Changing a minibinder against a hemolymph lipopolysaccharide-binding protein

A tryptophan in a glycine-rich loop, with aspartates nearby, marked the binding site on this target, the hemolymph lipopolysaccharide-binding protein of Dufourea novaeangliae. Every structure and outcome below came from computer prediction, and none from a laboratory measurement.

Target sequence: MICSCEPGTRRIPVRDDYLFTPDIGSHKFHMKPTTWNNARRTCSEEGGHLAIVNSKAEAQVLTKIFDQAGPVIGAAFPDEAFLGIHDLYMEGDWVTILGDPLAKTGYSWWSEKWGGQPDNGGGVQNCGAILKDGKLDDVQCEANFPFFCELPLVNYI

Starting binder sequence: SREERMRRLKEEALREILEKATPEQREEIEELREYIKELPTLRDLQFLINKKFKGLDQRKIFKRRLQ

Modelled complex:
């Protein structure tokens, strides 16, 4: 008989190419740049979603992976990677791809670089990214960037 | 070819960007020329300029070419 009395038990991710970090999550860096929607589809096909950062600790996990990767070639800017946040529905109203407001994630620290972010440069930057210092930036959804995927946590019975 | 067309569009946009750039911005953009060659699309160049070279009047340059 299988006991289901251990609440909060987490299963090991179904993919062995993801990095599991206890109490944080399971993440994979995709170094080959693509557009935000292609990145979203790739993460979905892998059983997860574009990463959603919930804490400074999670951001540090991502930046460590980002720093340890080799040079990114063919990205609009090599020091940014797509995340699962956007303001495509309404400018300035940042949400996760899971439908929650960014303010509810626990991590909404925008970069101070280039005069402060988000800046919606040229009026076309509606997707979110993480910089190598862990802070957020708004980027063009149709530009090419590397990206982070995250696997969902599941209860284990 | 699509690759040749994209290369030409990037060079045309870059030429107009350099005409509007300050001497300091122009020098920095020239240091990025090889990186810019590797960008797959005009949208990638647009982002690079919009983010790294604030104050440069590039909006019309890209609006016409991306519509």
């Amino acid at each position: 008989m299988i006991c289901s009395c251990e609440p909060g038990t987490r299963r090991i991710p179904v993919r062995d190419d993801y990095l599991f970090t206890p109490d944080i999550g399971s993440h994979k860096f995709h170094m080959k740049p693509t557009t935000w929607n292609n990145a979203r589809r790739t993460c979905s096909e892998e059983g997860g979603h574009l990463a959603i950062v919930n804490s400074k600790a999670e951001a540090q996990v991502l930046t460590k992976i980002f720093d340890q990767a080799g040079p990114v070639i063919g990205a609009a800017f090599p020091d940014e990677a797509f995340l699962g946040i956007h303001d495509l529905y309404m400018e300035g109203d940042w949400v996760t791809i899971l439908g929650d407001p960014l303010a509810k994630t626990g991590y909404s620290w925008w970069s101070e670089k280039w005069g402060g972010q988000p800046d919606n440069g040229g009026g076309v930057q509606n997707c979110g990214a993480i910089l190598k210092d862990g802070k957020l930036d708004d980027v063009q959804c149709e530009a090419n960037f590397p990206f982070f995927c995250e696997l969902p946590l599941v209860n284990y019975i | 070819s699509r690759e040749e067309r994209m290369r030409r569009l990037k060079e045309e946009a870059l030429r107009e960007i350099l005409e509007k750039a300050t001497p300091e911005q122009r020098e920095e953009i020239e240091e990025l020329r090889e990186y810019i060659k590797e960008l797959p699309t005009l949208r990638d160049l647009q982002f690079l300029i919009n983010k790294k070279f604030k104050g440069l009047d590039q909006r019309k340059i890209f609006k016409r070419r991306l519509q």

The 67-residue starting binder was the first lead, and each design was built on the current lead and compared with it. Changed positions always belong to the binder.

Design 1. F to N at position 47 replaced a ring in helix 3 that nestled among the target's A76, F77, Q125, V139, Q140 and F145. Grafting this change onto the current lead loosened its predicted grip. The binder could not be placed reliably, probably because a small polar amide could not fill this largely hydrophobic patch.

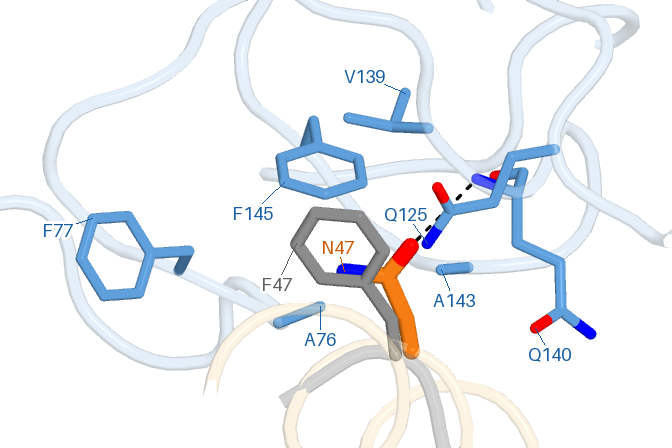
F to N at position 47 near the target's F77, V139 and F145, with the old side chain gray, the new one orange and target residues blue. The close-ups each come from a single predicted structure, whose polar contacts are dashed; the text counts only contacts that most of the models share.

Design 2. D to T at position 44, F to V at 47 and K to T at 51 came together. D44 had hydrogen-bonded to the target's N144, F47 had filled the patch, and K51 had formed salt bridges with the target's D119, D137 and D138. After these changes, the binder showed a loss in predicted affinity. No dependable pose emerged, and lost charge and lost bulk could both have contributed.

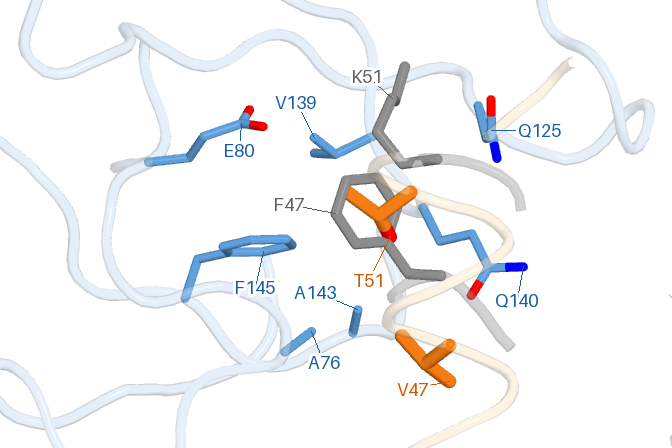
K to T at position 51 and F to V at 47, with the target's E80, Q125, V139 and F145.

Design 3. P to G at position 40 altered a loop residue resting against the target's G74 and N144. When this was modeled, the complex was essentially unaffected, and the lead stayed. Glycine only grazed G74, suggesting that the proline's contacts mattered little.

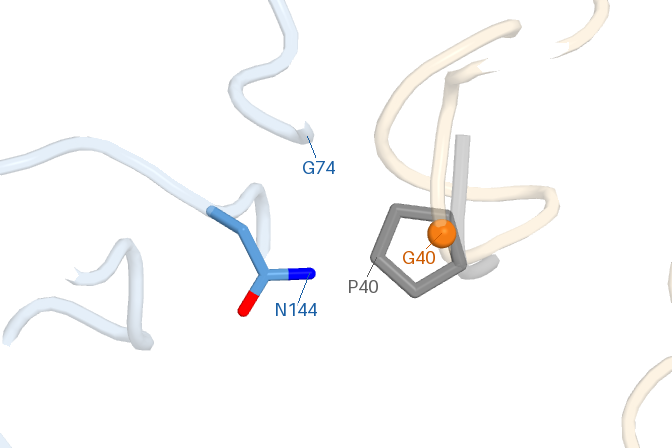
P to G at position 40, with the target's G74 and N144.

Design 4. R to Y at position 43, L to I at 48 and K to E at 51 were combined. R43 had met the target's Q140 and E142, L48 had brushed A76 and F77, and K51 had paired with the aspartates. The predicted affinity trailed that of the current lead, and the pose was uncertain. Glutamate facing aspartates would be expected to repel them, although this design could not isolate that effect.

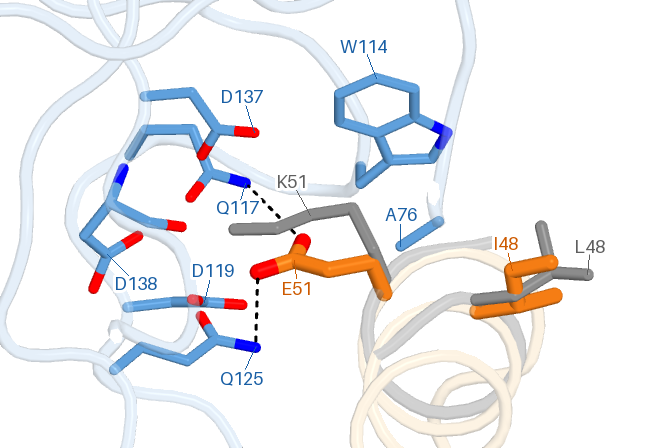
K to E at position 51 and L to I at 48, with the target's A76, D119, D137 and D138.

Design 5. L to F at position 39 enlarged a loop residue lying against the target's A76. The change loosened the modeled grip. No reliable placement was found; perhaps the rigid ring did not fit where leucine had.

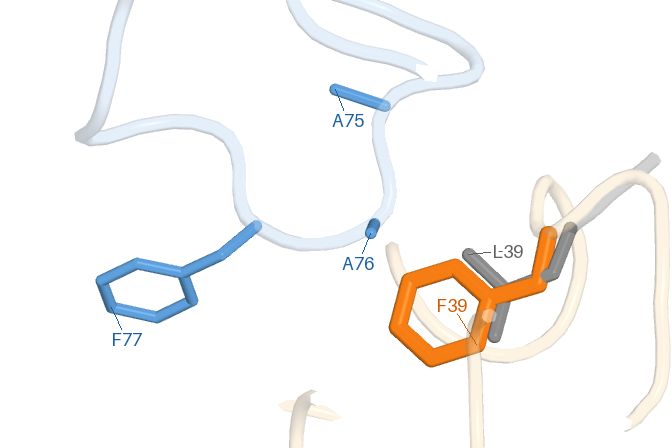
L to F at position 39, with the target's A75, A76 and F77.

Design 6. F to H at position 47, N to L at 50 and K to Q at 52 replaced residues touching the target's hydrophobic patch, G121 and F77, respectively. Afterward, computed affinity fell below the current lead's, with no trustworthy pose. Histidine's more polar ring may have suited the patch poorly, but the other changes could have shared the blame.

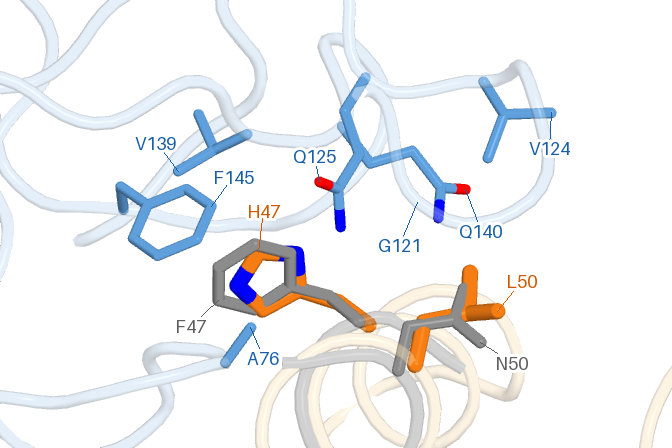
F to H at position 47 and N to L at 50, with the target's G121, V139 and F145.

Design 7. R to Y at position 43 was tried alone. The arginine had leaned on the target's E142 and hydrogen-bonded to Q140 through its own backbone. When tyrosine was modeled, the complex was greatly stabilized, and this became the current lead. Y43 still lay against E142, but the hydrogen bond was gone. A flat ring may have covered that surface better, though the contacts did not explain so large a gain.

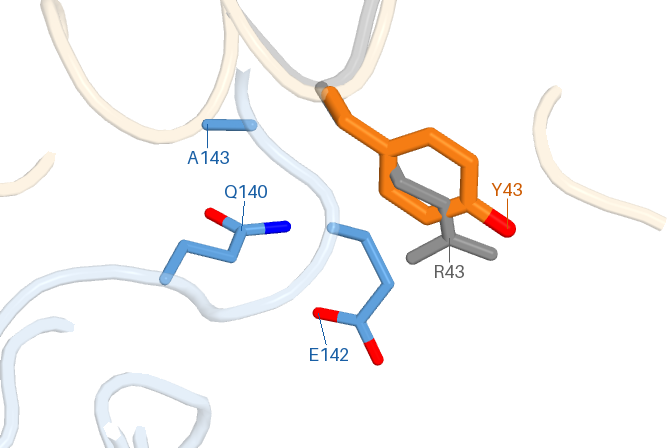
R to Y at position 43, with the target's Q140, E142 and A143.

Design 8. L to I at position 48 reshaped a side chain that had skimmed the target's A76 and F77. Predicted affinity roughly equaled the current lead's, so the change was not kept. I48 settled against F77, while the binder's K51 gained packing with the target's D119 and its K54 lost packing with W114. With the changes at 43 and 48 each harmless alone, glutamate at 51 became the likely culprit in design 4.

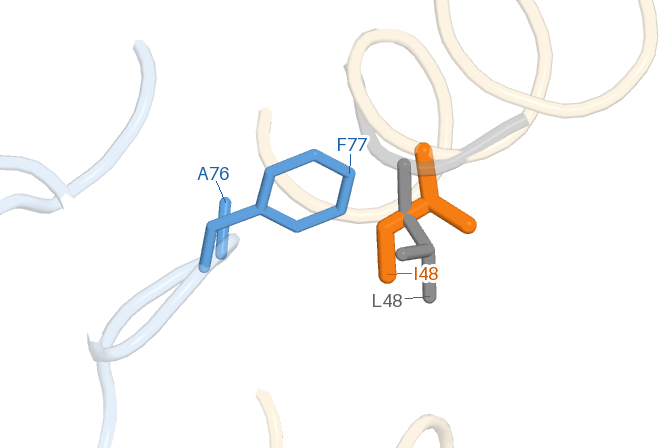
L to I at position 48, with the target's A76 and F77.

Design 9. D to N at position 44 and F to Y at 47 altered the partners of the target's N144 and hydrophobic patch. Grafting them onto the current lead sharply loosened its predicted grip, and the pose became unreliable. Despite the similar shapes, either the lost charge or a hydroxyl pushed into the patch could have been responsible.

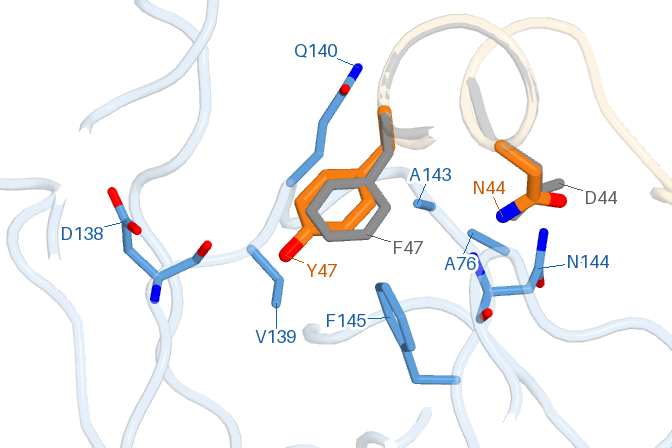
F to Y at position 47 and D to N at 44, laid onto the earlier pose, with the target's V139, N144 and F145.

Design 10. Y to K at position 35, T to D at 41 and L to R at 48 all introduced charges. Y35 had touched the target's P78 and hydrogen-bonded to the A75 backbone, T41 had grazed E142 and N144, and L48 had brushed A76 and F77. The binder then showed a large loss in predicted affinity and no dependable placement. Charges beside nonpolar residues, or an acid near E142, were plausible but inseparable causes.

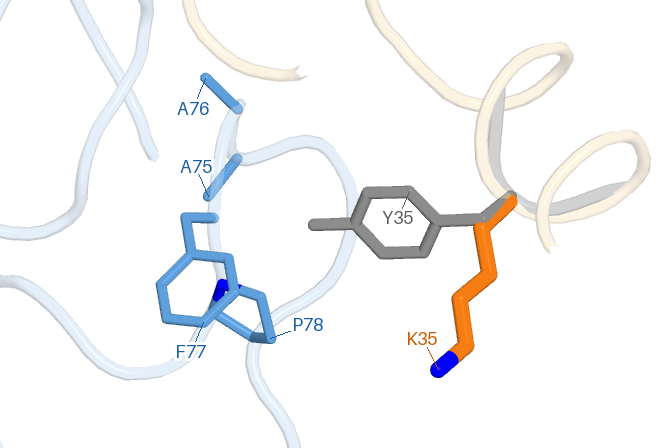
Y to K at position 35, laid onto the earlier pose, with the target's A75 and P78.

Design 11. L to E at position 39 and L to V at 48 replaced leucines lightly touching the target's loop from A75 to F77. When these were modeled, the complex was strongly destabilized and its pose uncertain. Such faint contacts hardly explained this; the leucines may also have supported the binder's own shape.

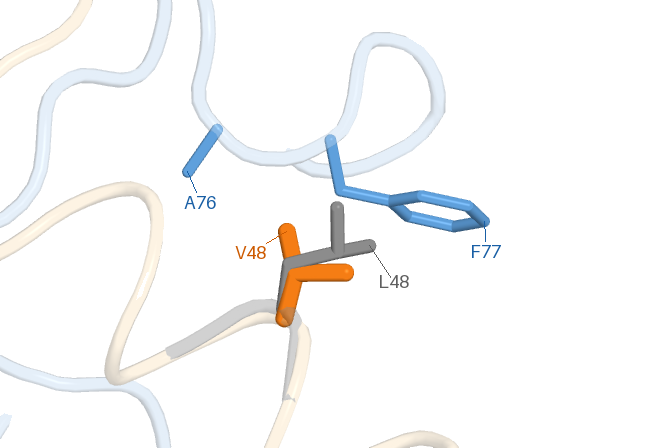
L to V at position 48, with the target's A76 and F77.

Design 12. D to S at position 44 shortened a residue that touched the target's A76 and A143 and hydrogen-bonded to both the backbone and side chain of N144. The predicted affinity trailed the current lead's by a wide margin. Serine kept the A76 contact and the backbone bond but lost the rest, suggesting that the carboxylate's reach and paired bonds mattered.

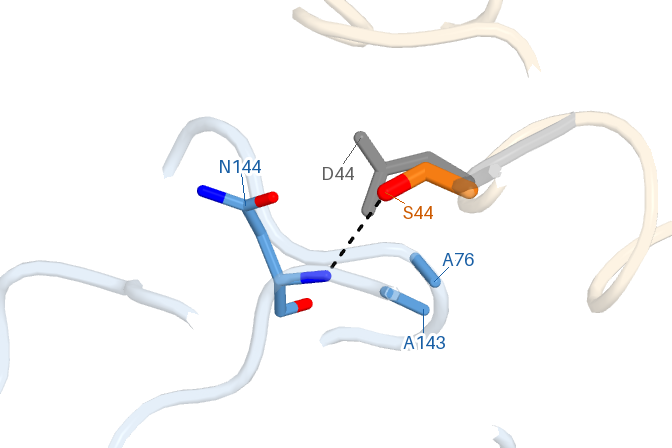
D to S at position 44, with the target's A76, A143 and N144.

Design 13. M to Q at position 6, Q to E at 46 and L to I at 48 came together. M6 had made no lasting target contact, Q46 had hydrogen-bonded to the target's Q140, and L48 had skimmed A76 and F77. Grafting these onto the current lead improved its predicted grip, and all were carried forward. E46 kept the bond, I48 rested on F77, and Q6 stayed off the interface. Glutamate may have accepted the hydrogen bond more strongly, but no single change could be credited.

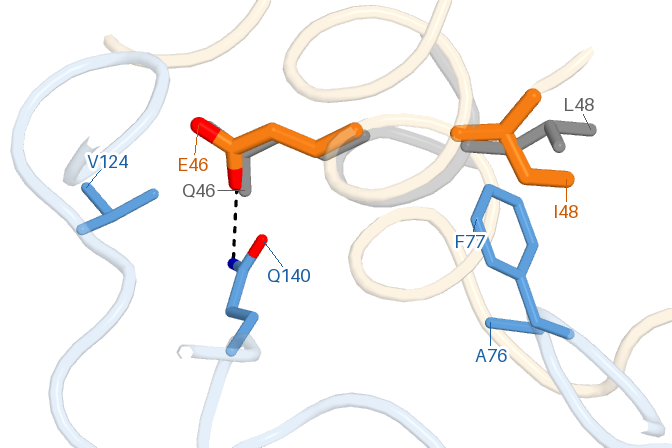
Q to E at position 46 and L to I at 48, with the target's F77 and Q140.

Design 14. K to E at position 63 reversed a charge in helix 4 that had no steady target contact. Afterward, the binder showed approximate parity in predicted affinity, and the lead stayed. E63 also remained clear of the target, which probably explained the indifference.

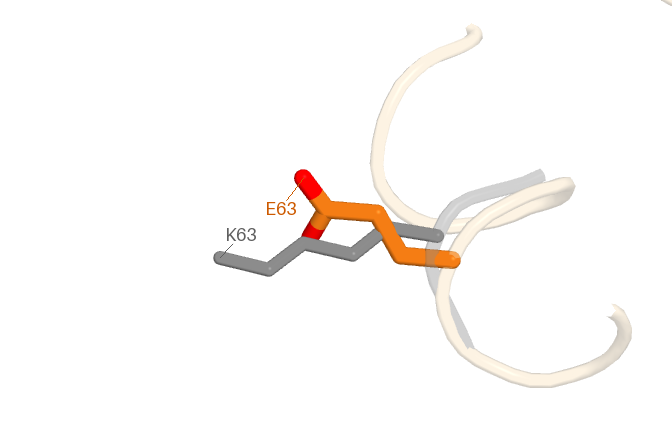
K to E at position 63, with no target residue close enough to be drawn.

Design 15. Q to S at position 58 and K to E at 60 also replaced residues without steady target contacts. When they were modeled, the complex was stabilized, making this the current lead. Neither new residue engaged the target, but the binder's K54 regained contacts with the target's W114 and D119, including a hydrogen bond to the W114 backbone. The pair may have acted indirectly by settling the loop carrying K54.

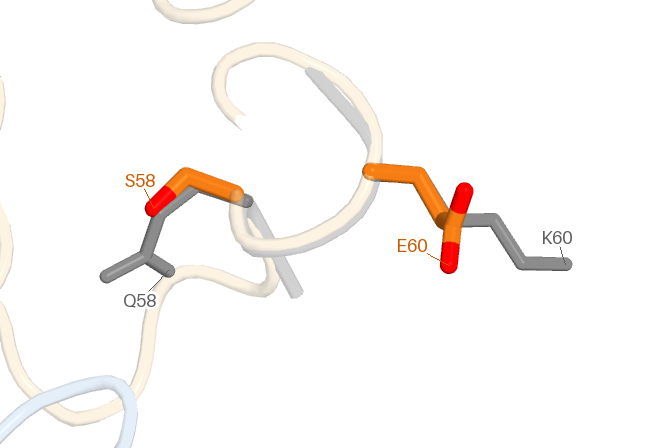
Q to S at position 58 and K to E at 60, with no target residue close enough to be drawn.

Design 16. E to F at position 46 replaced the hydrogen-bond partner of the target's Q140. The predicted affinity fell far below the current lead's, with no credible pose. Unlike glutamine or glutamate, phenylalanine could not make that bond, and its bulk may have crowded the site.

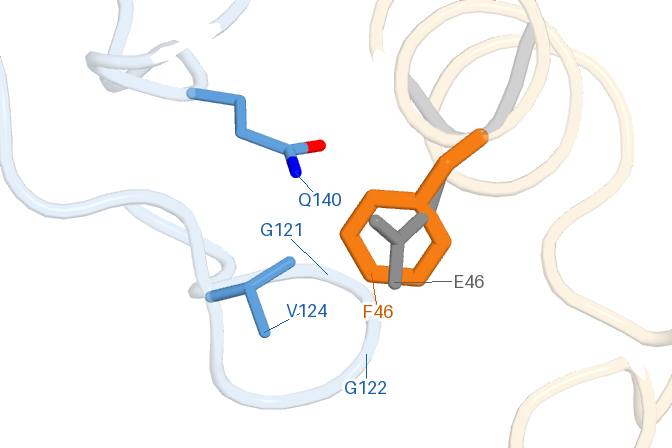
E to F at position 46, laid onto the earlier pose, with the target's V124 and Q140.

Design 17. Y to L at position 35 and P to K at 40 replaced a tyrosine bonded to the target's A75 backbone and a proline grazing G74 and N144. Grafting these onto the current lead loosened its predicted grip. L35 touched the target's P78 but lost the bond, K40 made only glancing contacts, and neighboring contacts shifted. The missing hydroxyl was a plausible cause, though it was not tested alone.

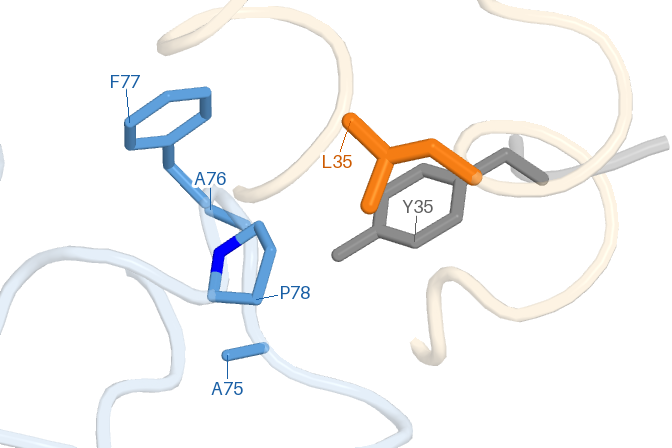
Y to L at position 35, with the target's A75 and P78.

The best overall was design 15, with a confidently modeled interface and a predicted affinity far above the starting binder's. It carried Q6, Y43, E46, I48, S58 and E60.

Final binder sequence: SREERQRRLKEEALREILEKATPEQREEIEELREYIKELPTLYDLEFIINKKFKGLDSREIFKRRLQ

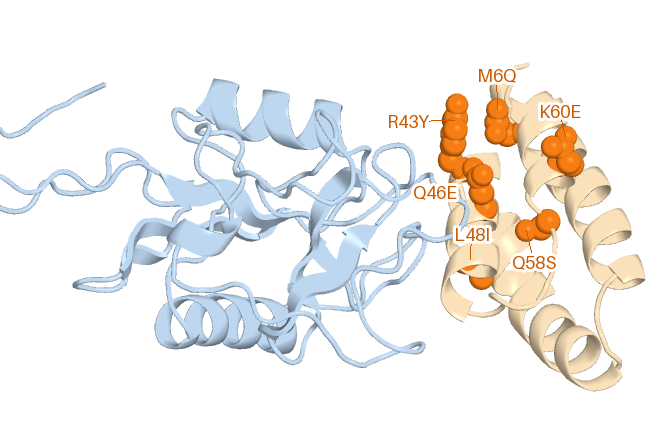
The final complex, with the target pale blue, the binder pale orange and side chains differing from the start as orange spheres.

For this target, the predictions favored an interface carried by the binder's helix 3: phenylalanine at 47 in the hydrophobic patch, aspartate at 44 bonding to the target's N144, and lysine at 51 facing D119, D137 and D138. They preferred tyrosine to arginine at 43, against the target's E142, and glutamate or glutamine at 46, beside Q140. Around this core, the best design kept Y35 bonded to the target's A75, leucine at 39, isoleucine at 48 against F77, and K54 by W114 and D119. The predictions argued against a small polar residue at 47, serine at 44, phenylalanine at 39 or 46 and, less directly, an acid at 51. Positions 40 and 63 tolerated the single changes tried.